Student: The target is the protein NrdI, from Bacillales: MFIVFDSKTGNVRRFVQKLGLPEHNLIELKAGLKVYEPFILLTYTTGMGQVPQTTLDFLKANHTNLYAVVSSGNKNWGQNFALSANKISNMYGVPILHKFEMSGMPEDVEIVRERVQNISYETHRIKQRSDTA

The starting nanobody, numbered sequentially along its chain, is: QVQLVESGGGLVQAGASLRLSCAASGSIDSISFGFMGWYRQAPGKQRELVAAISSSGSFINYADSVKGRFTISRDRAKNMVYLQMNSLKPEDTAVYYCNFVDLLGRKGTESWGQGTQVTVSS

In silico complex, binder last:
Amino acid sequence: MFIVFDSKTGNVRRFVQKLGLPEHNLIELKAGLKVYEPFILLTYTTGMGQVPQTTLDFLKANHTNLYAVVSSGNKNWGQNFALSANKISNMYGVPILHKFEMSGMPEDVEIVRERVQNISYETHRIKQRSDTA
Amino acid sequence: QVQLVESGGGLVQAGASLRLSCAASGSIDSISFGFMGWYRQAPGKQRELVAAISSSGSFINYADSVKGRFTISRDRAKNMVYLQMNSLKPEDTAVYYCNFVDLLGRKGTESWGQGTQVTVSS
């Protein structure tokens, strides 16, 4: 399962590094990136609870392979905390796996790792044929 | 917990079509955030995947034996998943089970229906 991440201040990048996933499955979002494989998106929330424009532009072209979303935020924003995840979930009908503050606590990392691994396991199981009949 | 109820099975001749339906319900209305699918089990065989679909429809997978003949679709608003089975063959005879996997859940969040019999006579 690929992880595509968008990071402005390094918070999301540090969180992704803590996940301990293989580097070849980690893709930092850049303008014009195309992803033809299933992926989970990790992004951040901008000031007024908005999705970063870089993330929006990427998803406009790549949303058909989006399986789930995670967002960082800052709880000082109150009801705007990590709302980019909610907006993406509403736009594309995908689950929010987690929201975390800044670069995330160990508990946040554990939750996201477990859910990413569960999605990867179930996707792999479904793609592998049950030819044991 | 999510409860699954299949319908639409029956006895048909080879070459016919059937549409299976699976209604999902329960205290957790987050079934739109998981994989739904169809498995089948013929007498004396292991249960095998037939088709699976994600909540967004972005992931769809078919067993090789049914590609081009079967189509899975999903209605998130109604919590329904469908299997359109065309050009049925005697080897498609099996009990068909609806399946749900909650991608946000932990171990034990997988749900199964009781199954619906599909019999294809030659």
């Amino acid at each position: 399962m690929f992880i595509v991440f968008d990071s402005k201040t390094g918070n999301v990048r540090r969180f992704v590094q803590k996940l301990g996933l293989p580097e070849h499955n980690l893709i930092e979002l850049k303008a014009g990136l195309k992803v033809y494989e299933p992926f989970i998106l990790l992004t951040y929330t901008t000031g007024m609870g908005q999705v970063p424009q870089t993330t929006l532009d990427f998803l406009k072209a790549n949303h058909t392979n989006l399986y789930a979303v995670v967002s960082s935020g800052n709880k000082n924003w109150g009801q705007n905390f990590a709302l980019s995840a909610n907006k993406i979930s509403n736009m594309y009908g995908v689950p929010i796996l987690h929201k975390f503050e800044m670069s995330g606590m160990p508990e946040d990392v554990e939750i996201v790792r477990e859910r990413v691994q569960n999605i990867s396991y179930e996707t792999h199981r479904i793609k592998q044929r049950s030819d044991t009949a | 917990q999510v409860q699954l109820v299949e319908s639409g099975g029956g006895l048909v001749q080879a070459g016919a079509s059937l549409r299976l339906s699976c209604a999902a319900s329960g205290s957790i209305d987050s079934i739109s955030f998981g994989f739904m699918g169809w498995y089948r089990q013929a007498p004396g065989k292991q249960r095998e995947l037939v088709a699976a679909i994600s909540s967004s429809g972005s992931f769809i997978n078919y067993a090789d034996s049914v590609k081009g003949r079967f189509t899975i679709s999903r209605d998130r608003a109604k919590n329904m998943v469908y299997l359109q089975m065309n050009s049925l063959k005697p080897e498609d005879t099996a009990v068909y089970y609806c399946n749900f996997v909650d991608l946000l859940g932990r171990k034990g969040t997988e749900s199964w229906g009781q199954g619906t019999q599909v019999t294809v006579s030659s």

Tutor: Every structure and binding change here is a computational prediction, not an observation.

Student: Where does Ser56Ala + Leu104Ile stand relative to the starting sequence?

Tutor: Behind it in predicted binding. The binder's Ser56, in CDR2, only grazes the target, while Leu104, in CDR3, hydrogen-bonds through its backbone to target Arg115. Isoleucine branches close to the backbone and might disturb that bond, but the mutant has no reliable placement to check.

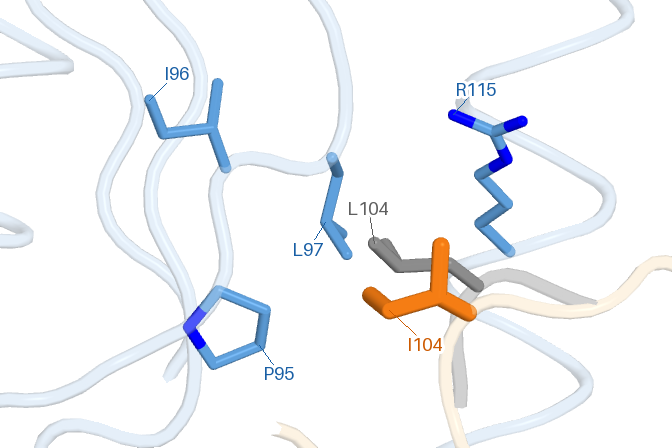
Leu104Ile near target Pro95, Leu97 and Arg115, with the old side chain gray, the new one orange and target residues blue. Dashes in these pictures mark polar contacts in a single prediction; a bond that most other predictions lack is treated as absent in the text.

Student: Is Phe35Thr + Ser54Tyr + Leu104Tyr + Gly108Ala a gain, a loss or neutral?

Tutor: A predicted gain, with a shift in pose. In CDR2, Ser54 had no steady contact, whereas tyrosine reaches target Tyr67 and Pro95 and hydrogen-bonds to the Tyr67 backbone. In CDR1, the smaller Thr35 gives up target Thr123 but keeps Glu122 and Ile126. Tyr104 retains the bond to Arg115, and Ala108 meets target Asn118. The added contacts plausibly help, and this becomes the parent sequence.

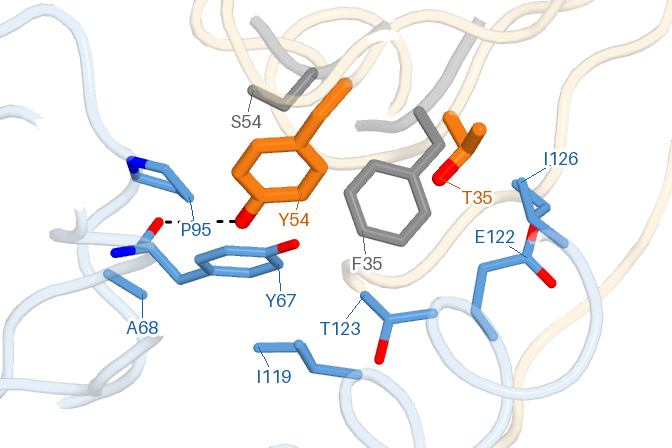
Phe35Thr and Ser54Tyr with target Tyr67, Pro95, Glu122 and Ile126.

Student: Is Phe33Met + Asn61Asp + Gly105Gln + Ala108Glu a better binder than the parent sequence?

Tutor: No, it is predicted to be far poorer, and its position is uncertain. Phe33, in CDR1, lay against the target's hydrophobic Pro95, Leu97 and Ile119, Asn61 against Ile126, and Gly105 and Ala108 by Asn118. Losing the ring could matter, as could bringing negative charges toward an acid-rich helix.

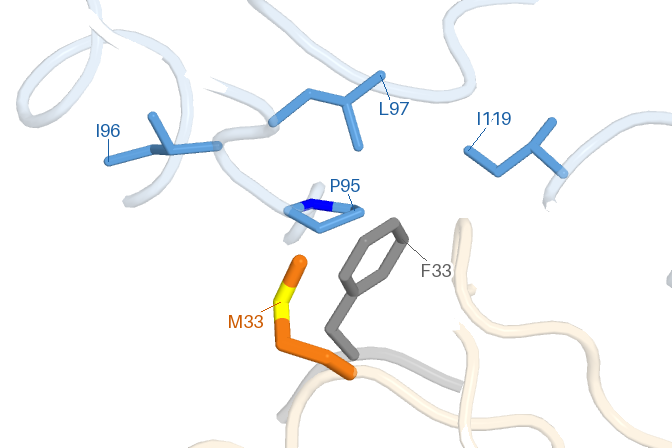
Phe33Met beside target Pro95, Leu97 and Ile119.

Student: Where does Thr35Val + Tyr54Ser + Ser56Gly + Tyr104Leu stand?

Tutor: Far behind the parent sequence in the predictions, with no dependable pose. Serine is probably too short to replace Tyr54's bond to the target's Tyr67 backbone, and valine removes a hydroxyl beside target Glu122. The changes at 56 and 104 may contribute too.

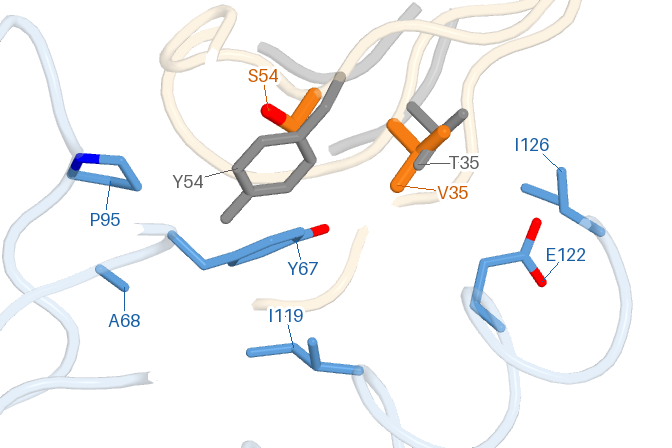
Thr35Val and Tyr54Ser near target Tyr67, Pro95, Glu122 and Ile126.

Student: How would you label Thr35Ser + Arg106Tyr?

Tutor: A large predicted loss. The binder's Arg106 formed salt bridges with target Glu110 and Glu114, which uncharged tyrosine cannot do. Serine also lacks the methyl group of Thr35, which sat against target Glu122 and Ile126. Both are plausible costs, though the mutant's placement is unresolved.

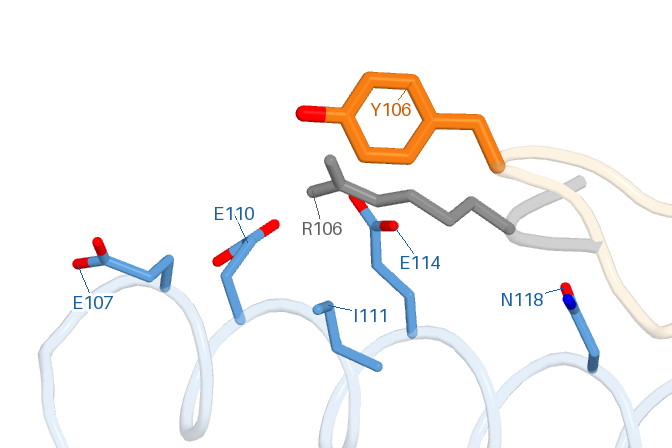
Arg106Tyr near target Glu110, Glu114 and Asn118.

Student: Does Ala52Pro + Phe59Tyr bind better than the parent sequence?

Tutor: No, it is expected to bind more poorly. In CDR2, Ala52 touched target Ile126, and Phe59 lay along target Asn65, Leu66 and Tyr67. Proline could distort the binder's backbone, or the added hydroxyl could fit badly; without a trustworthy pose, these remain guesses.

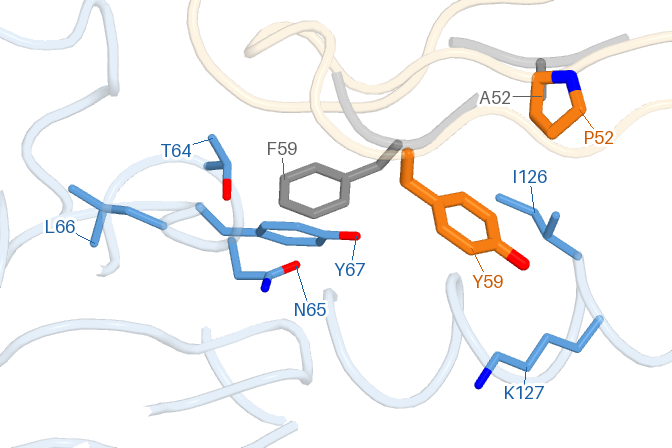
Ala52Pro and Phe59Tyr with target Asn65, Leu66, Tyr67 and Ile126.

Student: Where does Thr35Phe + Tyr54Ser fall?

Tutor: Behind the parent sequence, as computed. Phe35 gains target Tyr67 and Thr123, but Ser54 loses Pro95 and the hydrogen bond to Tyr67, and the binder's Phe59 leaves that target loop. This undoes half of the earlier gain's substitutions, suggesting that Thr35 and Tyr54 contribute as a pair, without separating them.

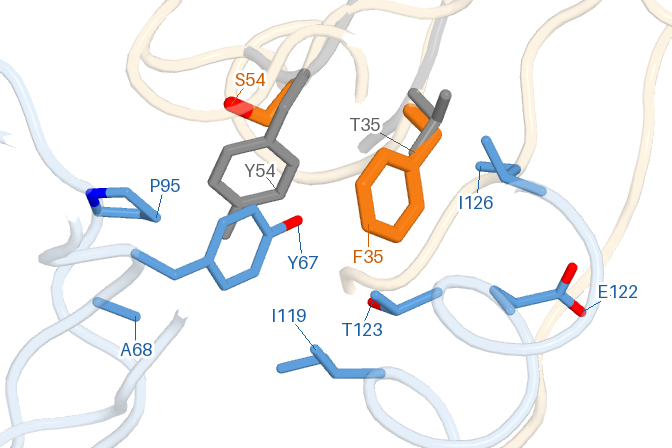
Thr35Phe and Tyr54Ser among target Tyr67, Pro95, Glu122, Thr123 and Ile126.

Student: Gain, loss or neutral for Ser56Gln + Lys107His?

Tutor: A predicted loss. Gln56 reaches farther than serine and hydrogen-bonds to the backbone of target Gly93, while His107, like lysine, only brushes the target. Meanwhile the binder's Phe59 loses target Asn65 and Leu66. A new hydrogen bond need not improve the whole interface.

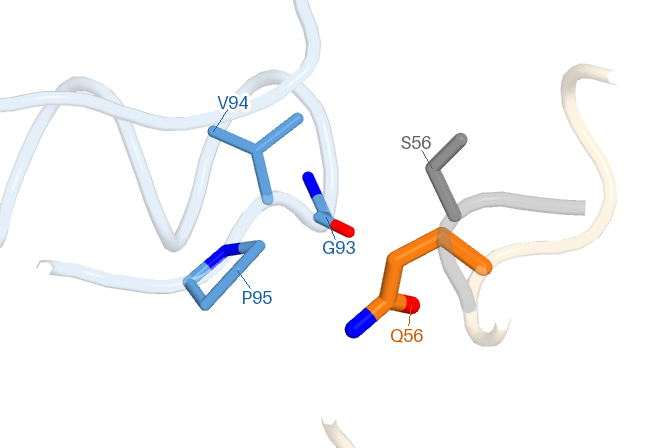
Ser56Gln beside target Gly93, Val94 and Pro95.

Student: Is Phe59Asn + Leu103Met the better binder?

Tutor: No, the prediction makes it poorer and leaves its pose unsettled. Asparagine replaces the ring along the target's Tyr67 loop with a small polar group. Methionine is more flexible than Leu103, which nestled against target Asn118, Ile119 and Glu122. Either could loosen the fit.

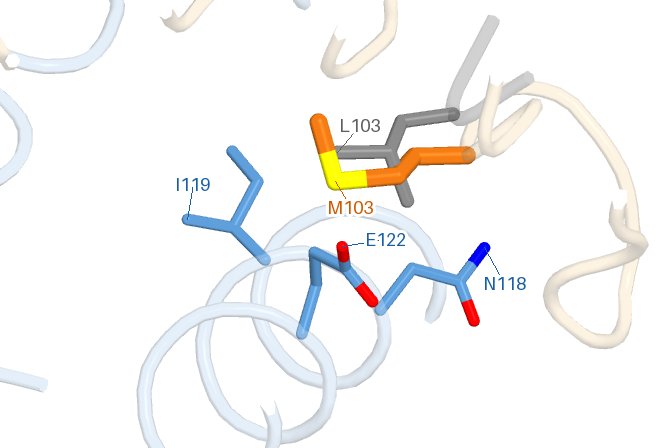
Leu103Met near target Asn118, Ile119 and Glu122.

Student: Where does Tyr54Phe + Gly105Ala stand?

Tutor: Behind the parent sequence in modelled binding. Phe54 still touches target Tyr67 but loses the hydrogen bond and the Pro95 contact, which suggests the hydroxyl matters. Ala105 hardly meets the target, though replacing glycine could strain CDR3.

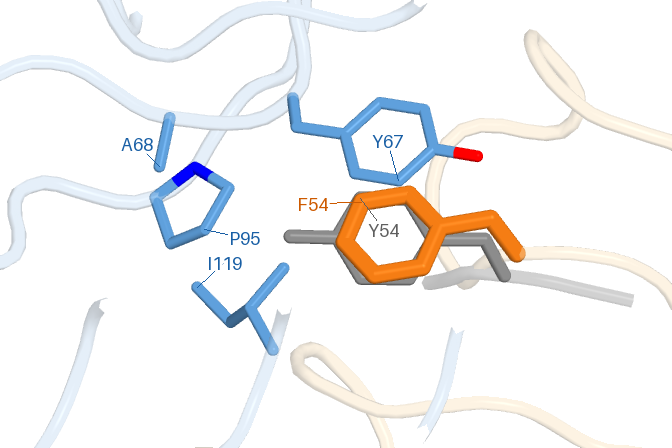
Tyr54Phe beside target Tyr67 and Pro95.

Student: What label does Tyr104Phe + Lys107Gly get?

Tutor: A predicted gain. Phe104 keeps the backbone bond to target Arg115 and now lies against Pro95, Leu97 and Arg115, a largely nonpolar surface that may suit a ring without a hydroxyl. Gly107 makes a backbone hydrogen bond to target Glu114, where lysine did little. The binder's Phe33 loses target Leu97 and Ile119, but the pair carries forward into the parent sequence.

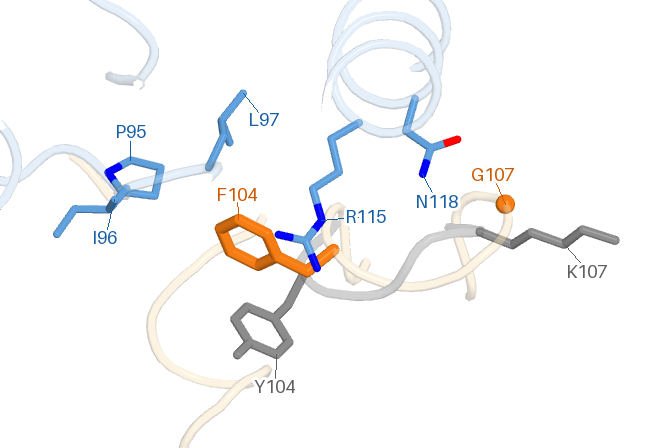
Tyr104Phe and Lys107Gly with target Pro95, Leu97, Arg115 and Asn118.

Student: Does Phe33Leu + Phe104His improve on that parent sequence?

Tutor: Yes, it is predicted to be far better. Phe33 touched only target Pro95, whereas Leu33 fits against Pro95, Leu97, Arg115 and Ile119. His104 yields Pro95 and Leu97 but keeps its contact and backbone bond with Arg115. Perhaps the large rings competed for a patch that leucine fills better. The binder's Thr35 also gains a hydrogen bond to target Glu122. This becomes the parent sequence.

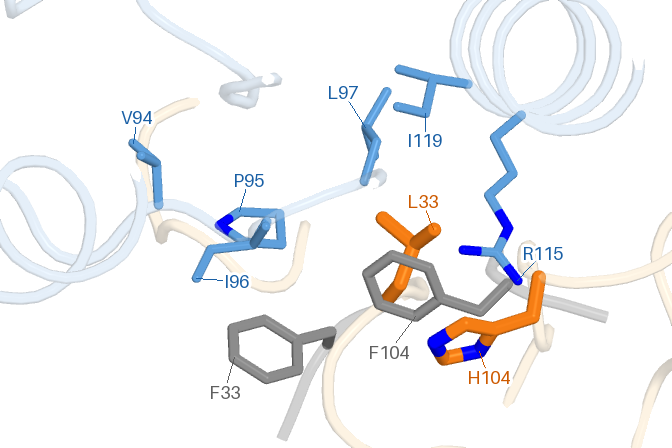
Phe33Leu and Phe104His around target Pro95, Leu97, Arg115 and Ile119.

Student: Where does Ser32Thr + Thr35Arg + Ala52Glu + Ser56Leu stand?

Tutor: Far behind in predicted binding, with no convincing placement. Ser32 skimmed target Pro95, Ser56 touched Val94, and Thr35 and Ala52 both met Ile126. Every replacement is larger, so crowding is plausible. Arginine might pair with target Glu122, but it and Glu52 would put charges beside hydrophobic Ile126.

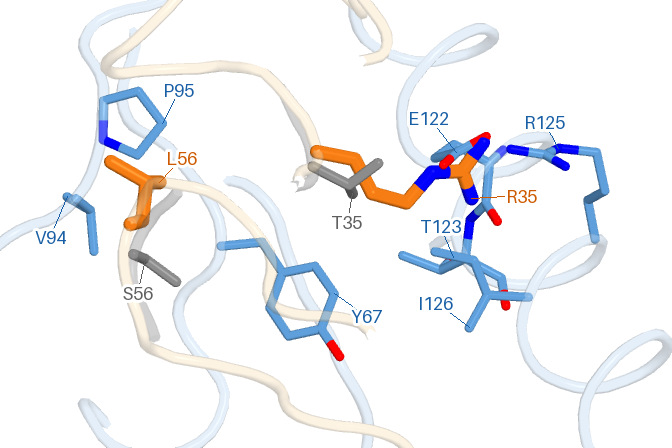
Thr35Arg and Ser56Leu, laid onto the parent sequence's pose, near target Val94, Glu122 and Ile126.

Student: Is Tyr54Leu + Asn61Trp + Val101Glu + Arg106His a gain, a loss or neutral?

Tutor: A large predicted loss. Trp61 spreads over target Ile126, Arg129 and Ser130, more than asparagine did. But Leu54 loses the hydrogen bond to target Tyr67, Glu101 puts a negative charge beside target Glu122 where valine rested, and His106 trades the Glu114 salt bridge for a hydrogen bond. The binder's Thr35 also loses its contacts. Together these probably outweigh anything tryptophan adds.

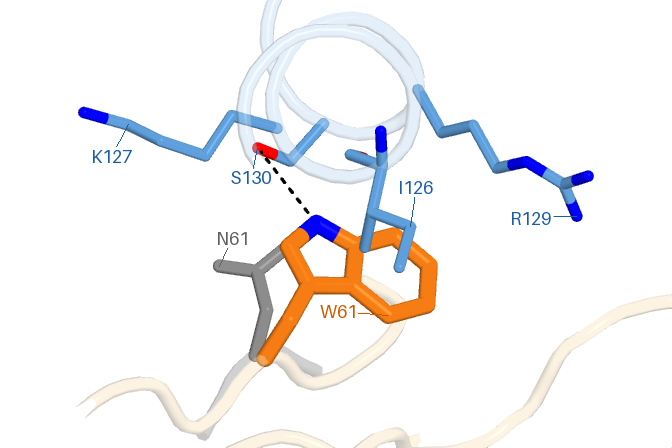
Asn61Trp alongside target Ile126, Arg129 and Ser130.

Student: Is Leu33Arg + Phe59Tyr + His104Arg + Gly105Pro a better binder?

Tutor: No, far poorer by prediction, and it cannot be placed reliably. Leu33 and His104 both touched target Arg115, so arginines there could be repelled. Gly105 hydrogen-bonded through its backbone to target Asn118, and proline has no amide hydrogen to donate. Tyr59 adds a hydroxyl where phenylalanine met target Tyr67 and Ile126.

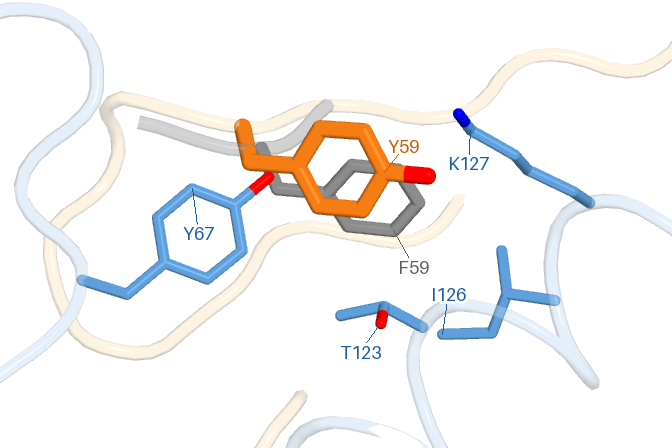
Phe59Tyr, laid onto the parent sequence's pose, near target Tyr67, Thr123, Ile126 and Lys127.

Student: Where does Tyr54Phe + Leu103Tyr fall?

Tutor: Far behind the parent sequence in the model, with its pose in doubt. Phe54 again lacks the hydroxyl for bonding to target Tyr67, and tyrosine may be too bulky where Leu103 fitted against target Asn118, Ile119 and Glu122.

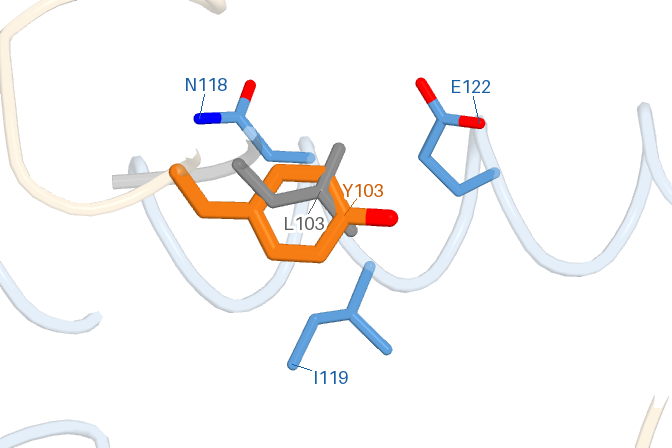
Leu103Tyr beside target Asn118, Ile119 and Glu122.

Student: How would you label Thr35Val + Ser56Gly?

Tutor: A predicted loss. Valine matches threonine's shape and still touches target Glu122 and Ile126, but its side chain cannot hydrogen-bond to Glu122. Gly56 retains only a glancing touch where serine rested on target Val94. Either loss could account for the result.

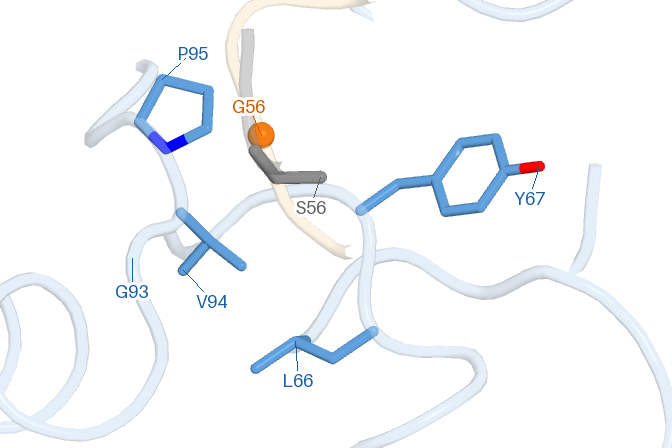
Ser56Gly near target Tyr67, Gly93, Val94 and Pro95.

Student: Which design is best overall?

Tutor: The one carrying Phe33Leu + Phe35Thr + Ser54Tyr + Leu104His + Lys107Gly + Gly108Ala, predicted to bind far better than the start, with a confidently modelled interface.

Its sequence is: QVQLVESGGGLVQAGASLRLSCAASGSIDSISLGTMGWYRQAPGKQRELVAAIYSSGSFINYADSVKGRFTISRDRAKNMVYLQMNSLKPEDTAVYYCNFVDLHGRGATESWGQGTQVTVSS

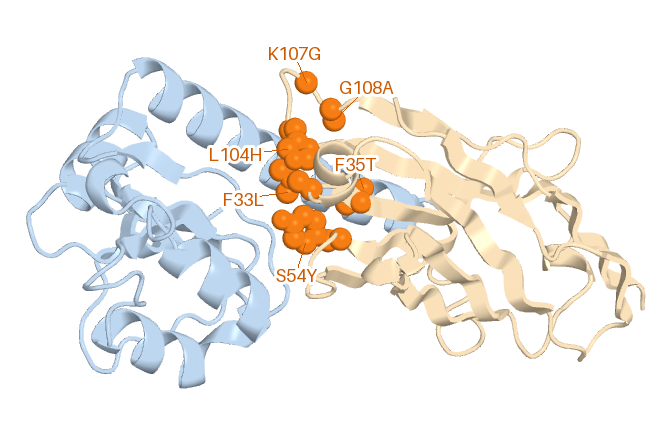
The final complex, target pale blue and binder pale orange, with side chains that differ from the start as orange spheres.

Student: What does this target want from a binder?

Tutor: Substitutions always came in groups, so individual preferences are inferences. The predictions favor leucine at binder position 33 for the hydrophobic patch of target Pro95, Leu97 and Ile119, with His104 alongside, its backbone bonded to Arg115. They favor tyrosine at 54, hydrogen-bonding to the target's Tyr67 backbone, and a small hydroxyl-bearing threonine at 35 for Glu122.

Along the target's helix, they favor nonpolar Ala52 and Phe59 by Ile126, Val101 and Leu103 by Glu122, and flexible glycines at 105 and 107. Opposite charges pair binder Arg106 with target Glu114, and binder Glu110 with target Arg125.

They disfavor like charges facing target Glu122 or Arg115, bulky or charged residues at 35 and 52, proline at 52 or 105, and giving up the Tyr54 hydroxyl or the Arg106 charge.